A nanobody against the strand edge of glutaredoxin

An exposed strand offers backbone hydrogen bonds, but water can satisfy these too, so a binder must also complement the side chains around them. On glutaredoxin, a small redox protein, the site considered here combines such a strand with neighboring loops and helices, mixing aromatic, polar and charged groups.

The target sequence is MTQNDVMIYSLSTCSHCKSTKRLLNECSVAYDFVDVDLTTGDERKAILDDIKKINPNCTFPTIKINDRVIVGYKEQEIREALGIS

The starting nanobody is DVQLVESGGGSVQAGGSLRLSCAASGRTFSISGAAWFRQAPGKEREFVVAIDWSDGSTSYADSVKGRFTISVDNAKDTVYLQMNSLKPEDTAVYYCAAEERVGGRRRAGAYWGLGTQVTVSS

A model of the two together, with the target as the first chain:
Amino acid sequence: MTQNDVMIYSLSTCSHCKSTKRLLNECSVAYDFVDVDLTTGDERKAILDDIKKINPNCTFPTIKINDRVIVGYKEQEIREALGIS
Amino acid sequence: DVQLVESGGGSVQAGGSLRLSCAASGRTFSISGAAWFRQAPGKEREFVVAIDWSDGSTSYADSVKGRFTISVDNAKDTVYLQMNSLKPEDTAVYYCAAEERVGGRRRAGAYWGLGTQVTVSS
Repeated sequence: MTQNDVMIYSLSTCSHCKSTKRLLNECSVAYDFVDVDLTTGDERKAILDDIKKINPNCTFPTIKINDRVIVGYKEQEIREALGIS
Repeated sequence: DVQLVESGGGSVQAGGSLRLSCAASGRTFSISGAAWFRQAPGKEREFVVAIDWSDGSTSYADSVKGRFTISVDNAKDTVYLQMNSLKPEDTAVYYCAAEERVGGRRRAGAYWGLGTQVTVSS
């Protein structure tokens, strides 16, 4: 298991969310993600609460890499957080 | 938990075709997607193609669009990569990767195979 803790909060139809996933795939980076629009019940509520703690506007994508939060698809910031060029 | 075994690699002349297979076994009901990656000698591993198990949507690297096709046989828990119009620059070890779903969370790159060699000669 890589020690980078990567989580992408996304919507299944969001183009910037897809771009983030594509970047990570191209860099061979393992990551967790959730398509929030496809979750329900207590799980969805917990996920939305988690997002709001790190991104109060609750916009997508919200990307957490270890302790760093990146809001939106920002390729250079994502690369820097992962330690890649 | 889940094991991935690639096969179908080999040597072929430029312009030729190969079909790679990735057979999944174990707790395959948790697999939500699959991807192919490749790594040429001295280069970083690069993304080739991914497929989402739920809706069949695909995403191809620009370098392989129109030449490579991913497909899935759910009855056999097997992912295929049809490679046509092969070029020497396609020479690499090809790896199958699987995405795992647990509840609403999905983990890309959760499982990897050991790879299969593809060599394209001019």

Numbering is sequential along each chain, not by an antibody scheme. All structures are modeled, and every statement about binding is a prediction from those models, not a measurement.

Initially, binder R106 and A108 in CDR3 pair their backbones with target F33 and Y31, while the framework and CDR2 meet target R22, N25, E26 and S28. Each design is compared with the reference, the best so far.

The first design, G103R, replaces a CDR3 glycine that grazes target E43. It is predicted to impair binding. No reliable binding arrangement emerges; despite the nearby acid, the loop may need glycine's flexibility or small size.

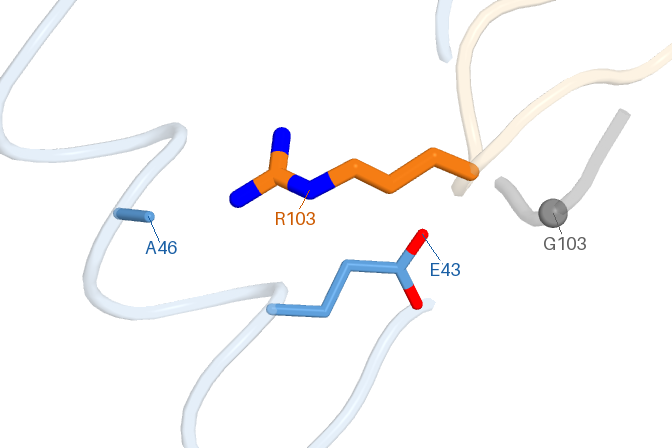
G103R near target E43 and A46, with the old side chain gray, the new one orange and target residues blue. These views use one predicted model apiece and draw its polar contacts as dashes; only those that persist from model to model count as bonds in the text.

R106Y alters the CDR3 residue that lies against target F33 and hydrogen-bonds to its backbone. The replacement is predicted to be advantageous and enters the reference. Tyrosine keeps both interactions, and its ring plausibly suits the phenylalanine better. Elsewhere, binder R45 gains a hydrogen bond to target S28, while binder F47 and R107 lose some packing.

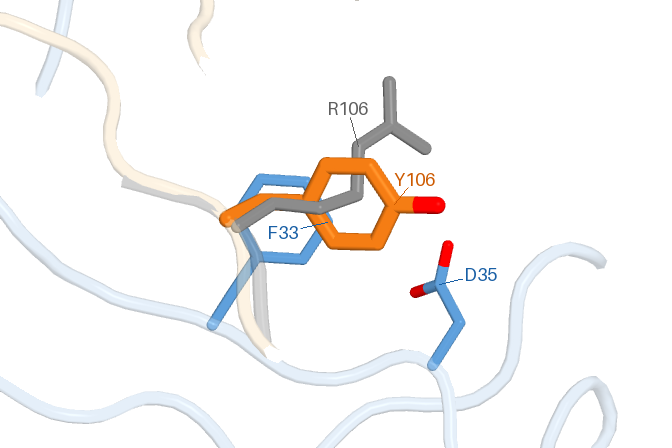
R106Y beside target F33 and D35.

E99Q removes the charge from another CDR3 residue touching target F33. This design is less likely to bind, by the model. It has no dependable pose, and the contacts do not explain why.

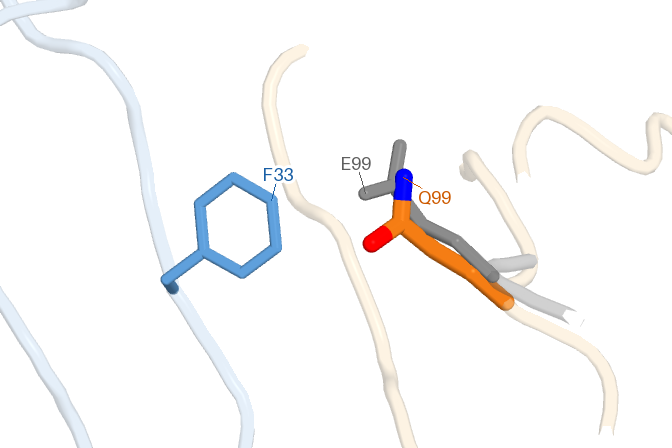
E99Q beside target F33.

S30K changes a CDR1 serine that has no persistent contact with the target. It is predicted to be strongly deleterious. The model cannot place the binder with confidence, and any cause is probably indirect.

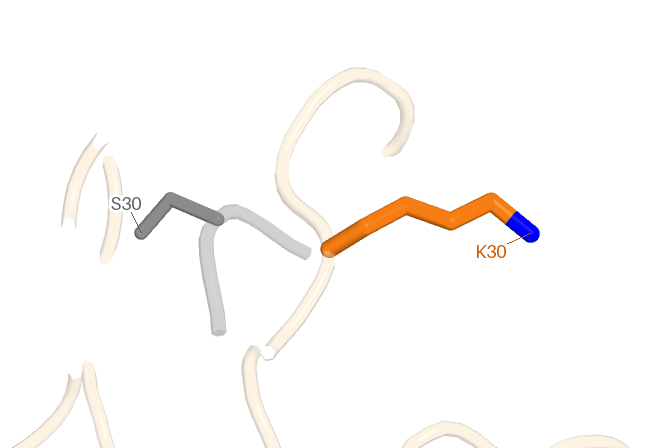
S30K, with no target residue close enough to be drawn.

R101K/G104P/G109F makes three replacements in CDR3. R101 has no lasting target contact, G104 brushes target V34 and E43, and G109 hydrogen-bonds to target N25 through backbone. Together they are predicted to improve binding, and all three join the reference. In a shifted pose, K101 remains uninvolved, P104 rests on target E43 and I47, and F109 covers target N25 and V29. Binder F37 moves from target N25 to S28, and binder F47 regains target N25. Added nonpolar contact may help, though no single replacement can be credited.

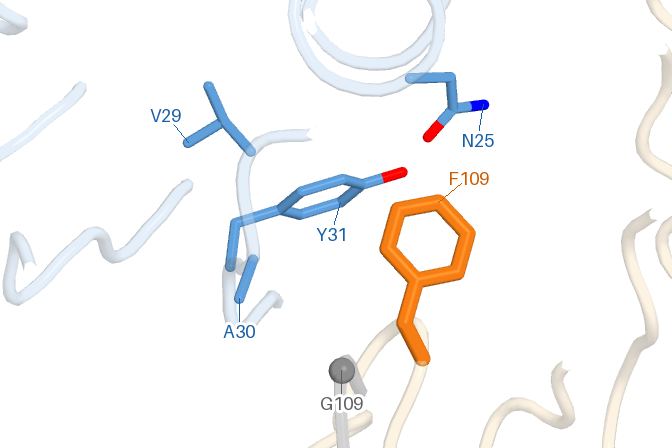
G109F among target N25, V29, A30 and Y31, with the old binder laid onto the new pose.

Y106N puts a small amide in place of the ring lying against target F33. The result is expected to be a much weaker binder. No convincing complex forms, suggesting that backbone pairing here needs support from a broad side chain.

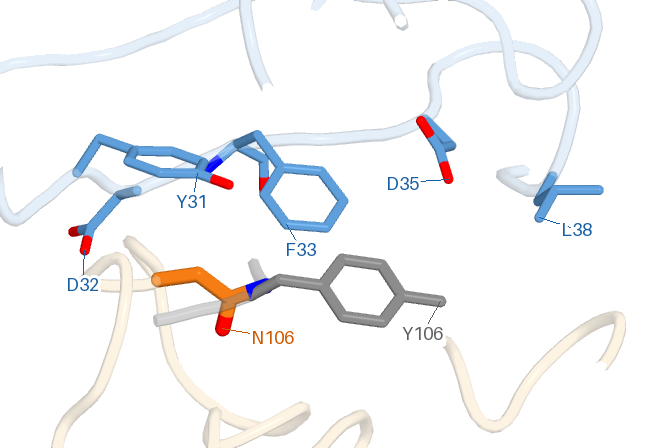
Y106N laid onto the earlier pose, near target Y31, D32, F33, D35 and L38.

Y106L exchanges the same ring, the partner of target F33, for a branched aliphatic group. This is predicted to be severely damaging. Leucine retains the backbone pairing and side-chain contact, but the pose shifts and binder R45 loses its hydrogen bond to target S28. Hydrophobicity alone seems insufficient; a flat group, which arginine and tyrosine both offer, may fit better.

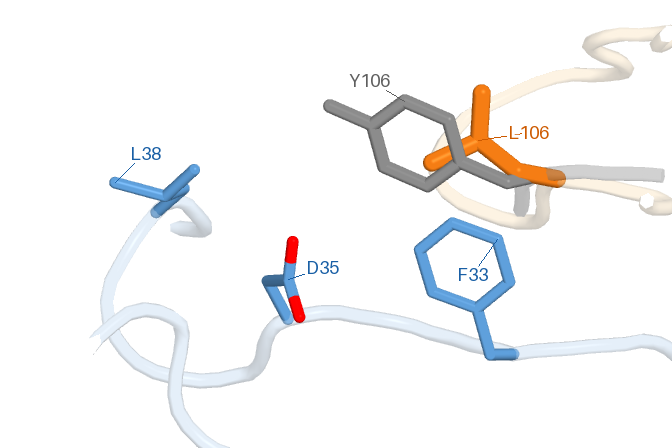
Y106L near target F33, D35 and L38.

A50H/S59T/R105L changes two CDR2 residues that lightly touch target N25 and R22, respectively, and a CDR3 arginine salt-bridged to target D32. By the model, the design is far less likely to bind. Its placement is uncertain. Losing the salt bridge is a plausible cause, but the other replacements may contribute.

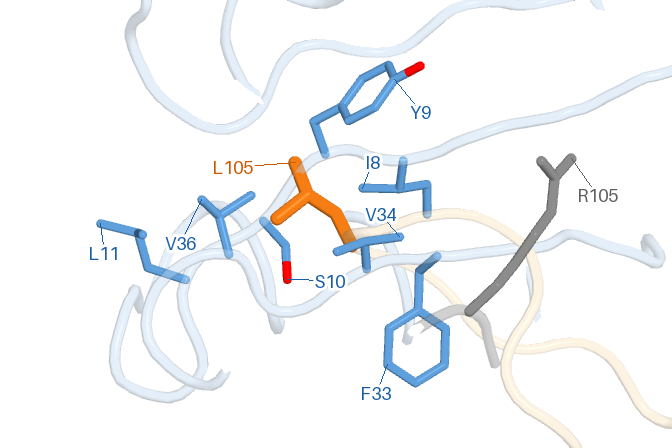
R105L laid onto the earlier pose, with target residues including Y9, F33 and V34.

A108D adds a carboxylate to the CDR3 alanine that nestles against target Y31 and pairs with its backbone. A large impairment of binding is predicted. No credible pose remains, perhaps because closely paired backbones leave little room for a larger, charged group.

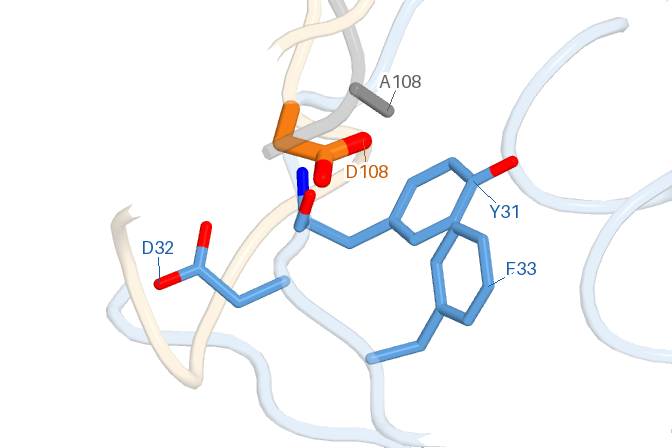
A108D laid onto the earlier pose, beside target Y31, D32 and F33.

A108L enlarges that alanine against target Y31 without adding charge. It is predicted to be strongly deleterious. The binder again finds no secure position, which points to size as a problem common to both replacements.

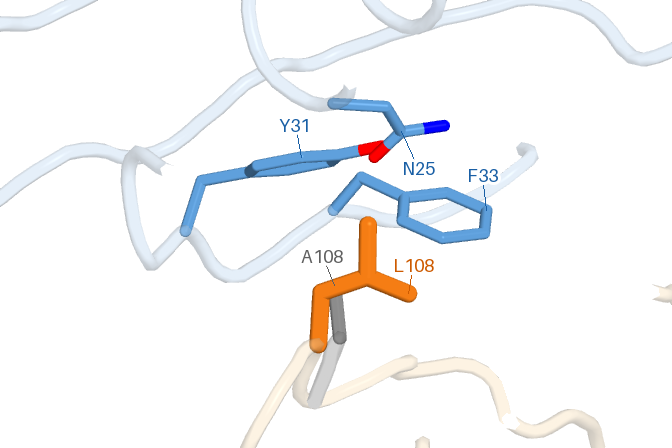
A108L near target N25, Y31 and F33.

E99R/Y106A/R107K alters both CDR3 residues touching target F33, along with an arginine that skims target Y31 and D32. The combination is expected to bind far more weakly. The modeled complex is unreliable. Removal of the ring fits the earlier results at 106, although its effect cannot be separated from the others.

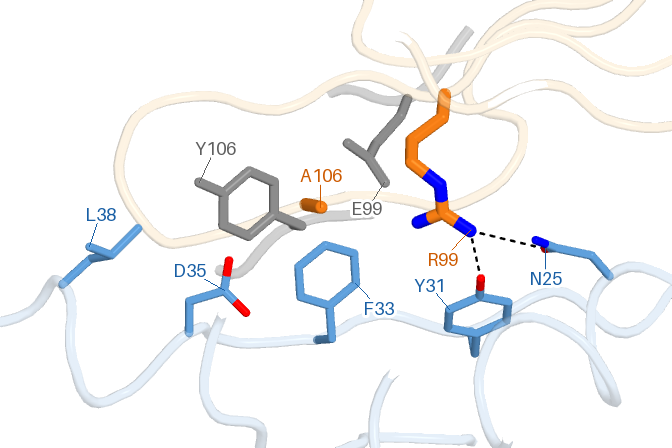
Y106A and E99R near target N25, Y31, F33, D35 and L38.

P104N replaces the proline resting on target E43 and I47. It is predicted to be neutral, and the reference keeps proline. Asparagine contacts target T39 and E43 and hydrogen-bonds to the latter, so a polar interaction may compensate for the lost contact with I47.

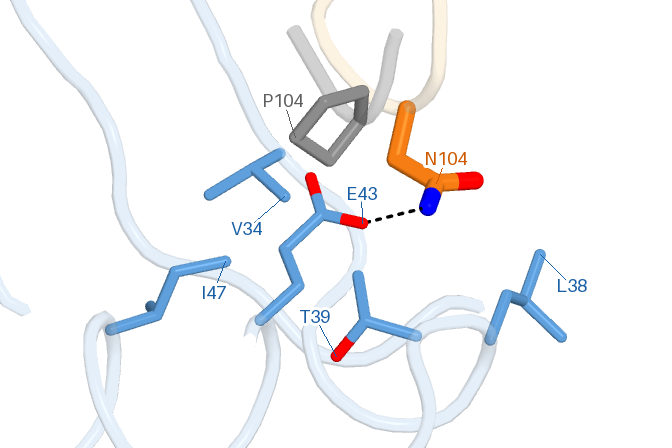
P104N among target V34, L38, T39, E43 and I47.

R105I/Y106W/R107Y rewrites the stretch that forms the salt bridge to target D32, lies against F33 and grazes Y31. It is predicted to be highly damaging. No trustworthy pose is found. The design removes two positive charges near an aspartate and enlarges the ring, so it does not show how tryptophan alone would fare.

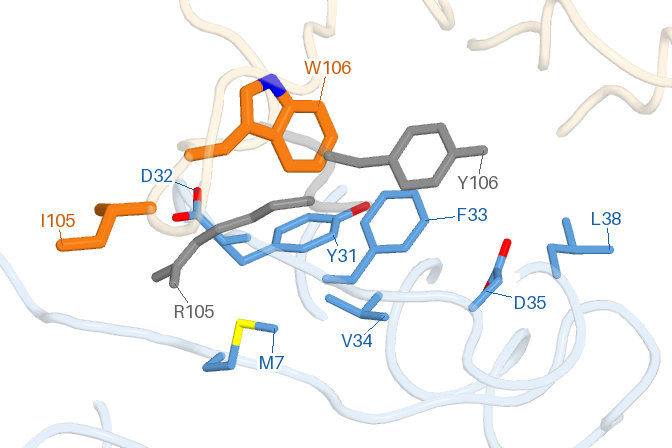
Y106W and R105I laid onto the earlier pose, with target residues including M7, D32 and F33.

S59R lengthens a CDR2 serine in slight contact with target R22. The design is expected to be a weaker binder. The arginine forms a salt bridge with target E26 but also presses against R22, and repulsion between like charges probably outweighs the gain.

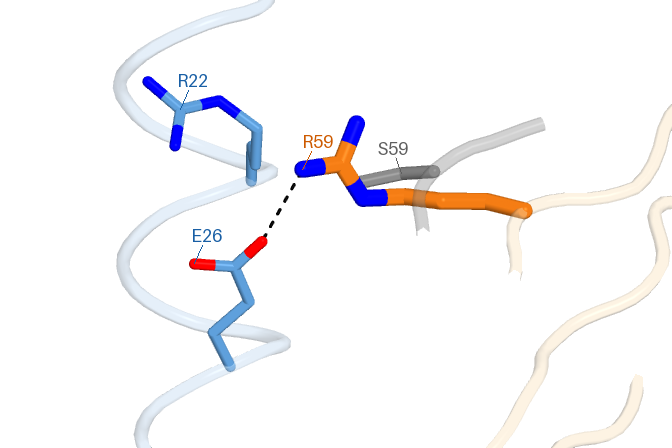
S59R near target R22 and E26.

R107L replaces the arginine that only skims target Y31 and D32. This is predicted to impair binding. Leucine makes closer contact with D32, but a hydrocarbon is a poor neighbor for a carboxylate, and the arginine may have contributed attraction from a distance.

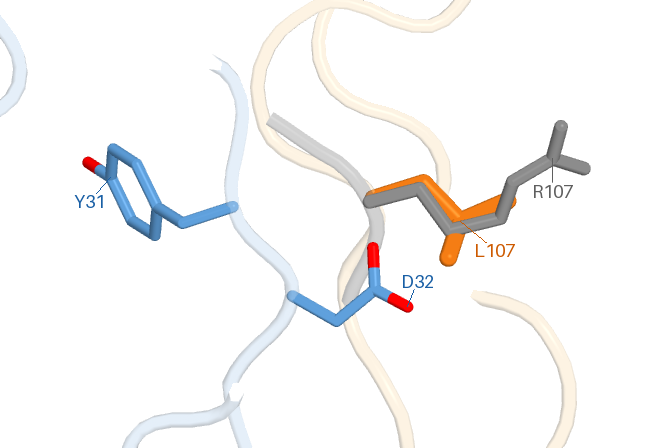
R107L beside target Y31 and D32.

A108E places a longer acid at the alanine paired with target Y31. The model makes this design much less likely to bind. It lacks a well-defined pose, consistent with crowding, possibly compounded by the charge of target D32.

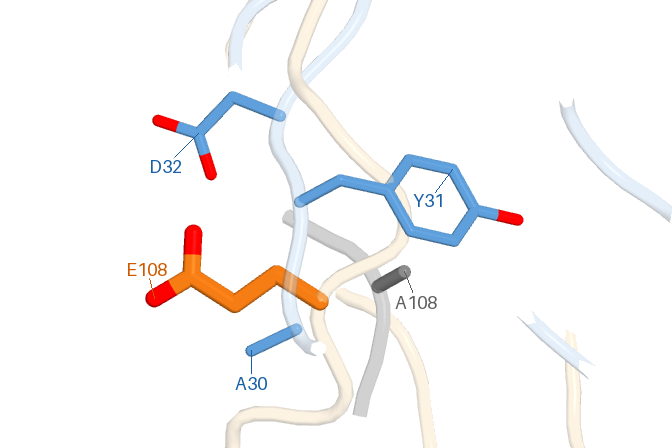
A108E laid onto the earlier pose, near target A30, Y31 and D32.

E99Q, the replacement of the glutamate touching target F33, is now made in the reference carrying R101K/G104P/G109F. Here it is predicted to be beneficial, and it is retained. Glutamine keeps the contact with F33. A neutral amide may be easier to bury beside the ring, but the same replacement was unfavorable earlier, so any advantage appears to depend on the surrounding loop or the shifted pose.

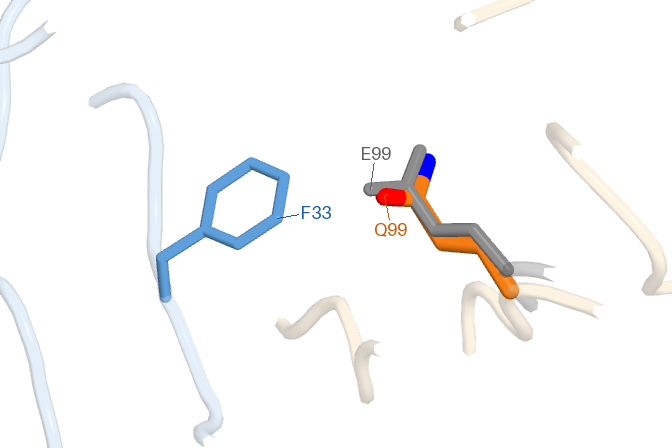
E99Q beside target F33.

The best design overall is E99Q/R101K/G104P/R106Y/G109F, which has a confidently modeled interface and is predicted to bind far better than the starting nanobody.

Its sequence is DVQLVESGGGSVQAGGSLRLSCAASGRTFSISGAAWFRQAPGKEREFVVAIDWSDGSTSYADSVKGRFTISVDNAKDTVYLQMNSLKPEDTAVYYCAAQEKVGPRYRAFAYWGLGTQVTVSS

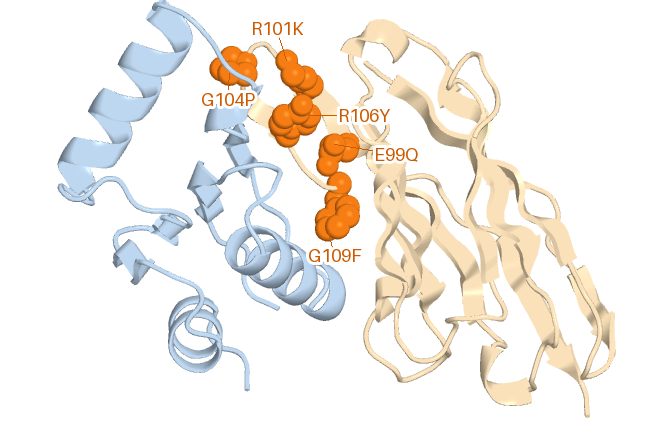
The final complex, with the target pale blue, the binder pale orange and side chains that differ from the start as orange spheres.

For this target, the predictions favor a CDR3 that pairs its backbone with target Y31 and F33, with tyrosine at binder 106 against F33 and a small alanine at 108 against Y31. Arginines at binder 105 and 107 suit target D32, although only 107 was tested alone. Binder 104 accepts proline or asparagine beside target E43. Phenylalanine at binder 109 covers target N25, V29 and Y31, but its support comes from a combined change, and glutamine at 99 is favored only with that change present.

Outside CDR3, binder F37, R45 and F47 engage target N25, E26 and S28, while binder S59, Y60 and D62 offer hydrogen bonds and a salt bridge to target R22. The predictions argue against adding positive charge near that arginine, enlarging binder 108, placing a small polar or aliphatic residue at 106, or putting leucine beside target D32. They also disfavor long basic side chains at binder 30 and 103, even though these positions make little or no contact with the target.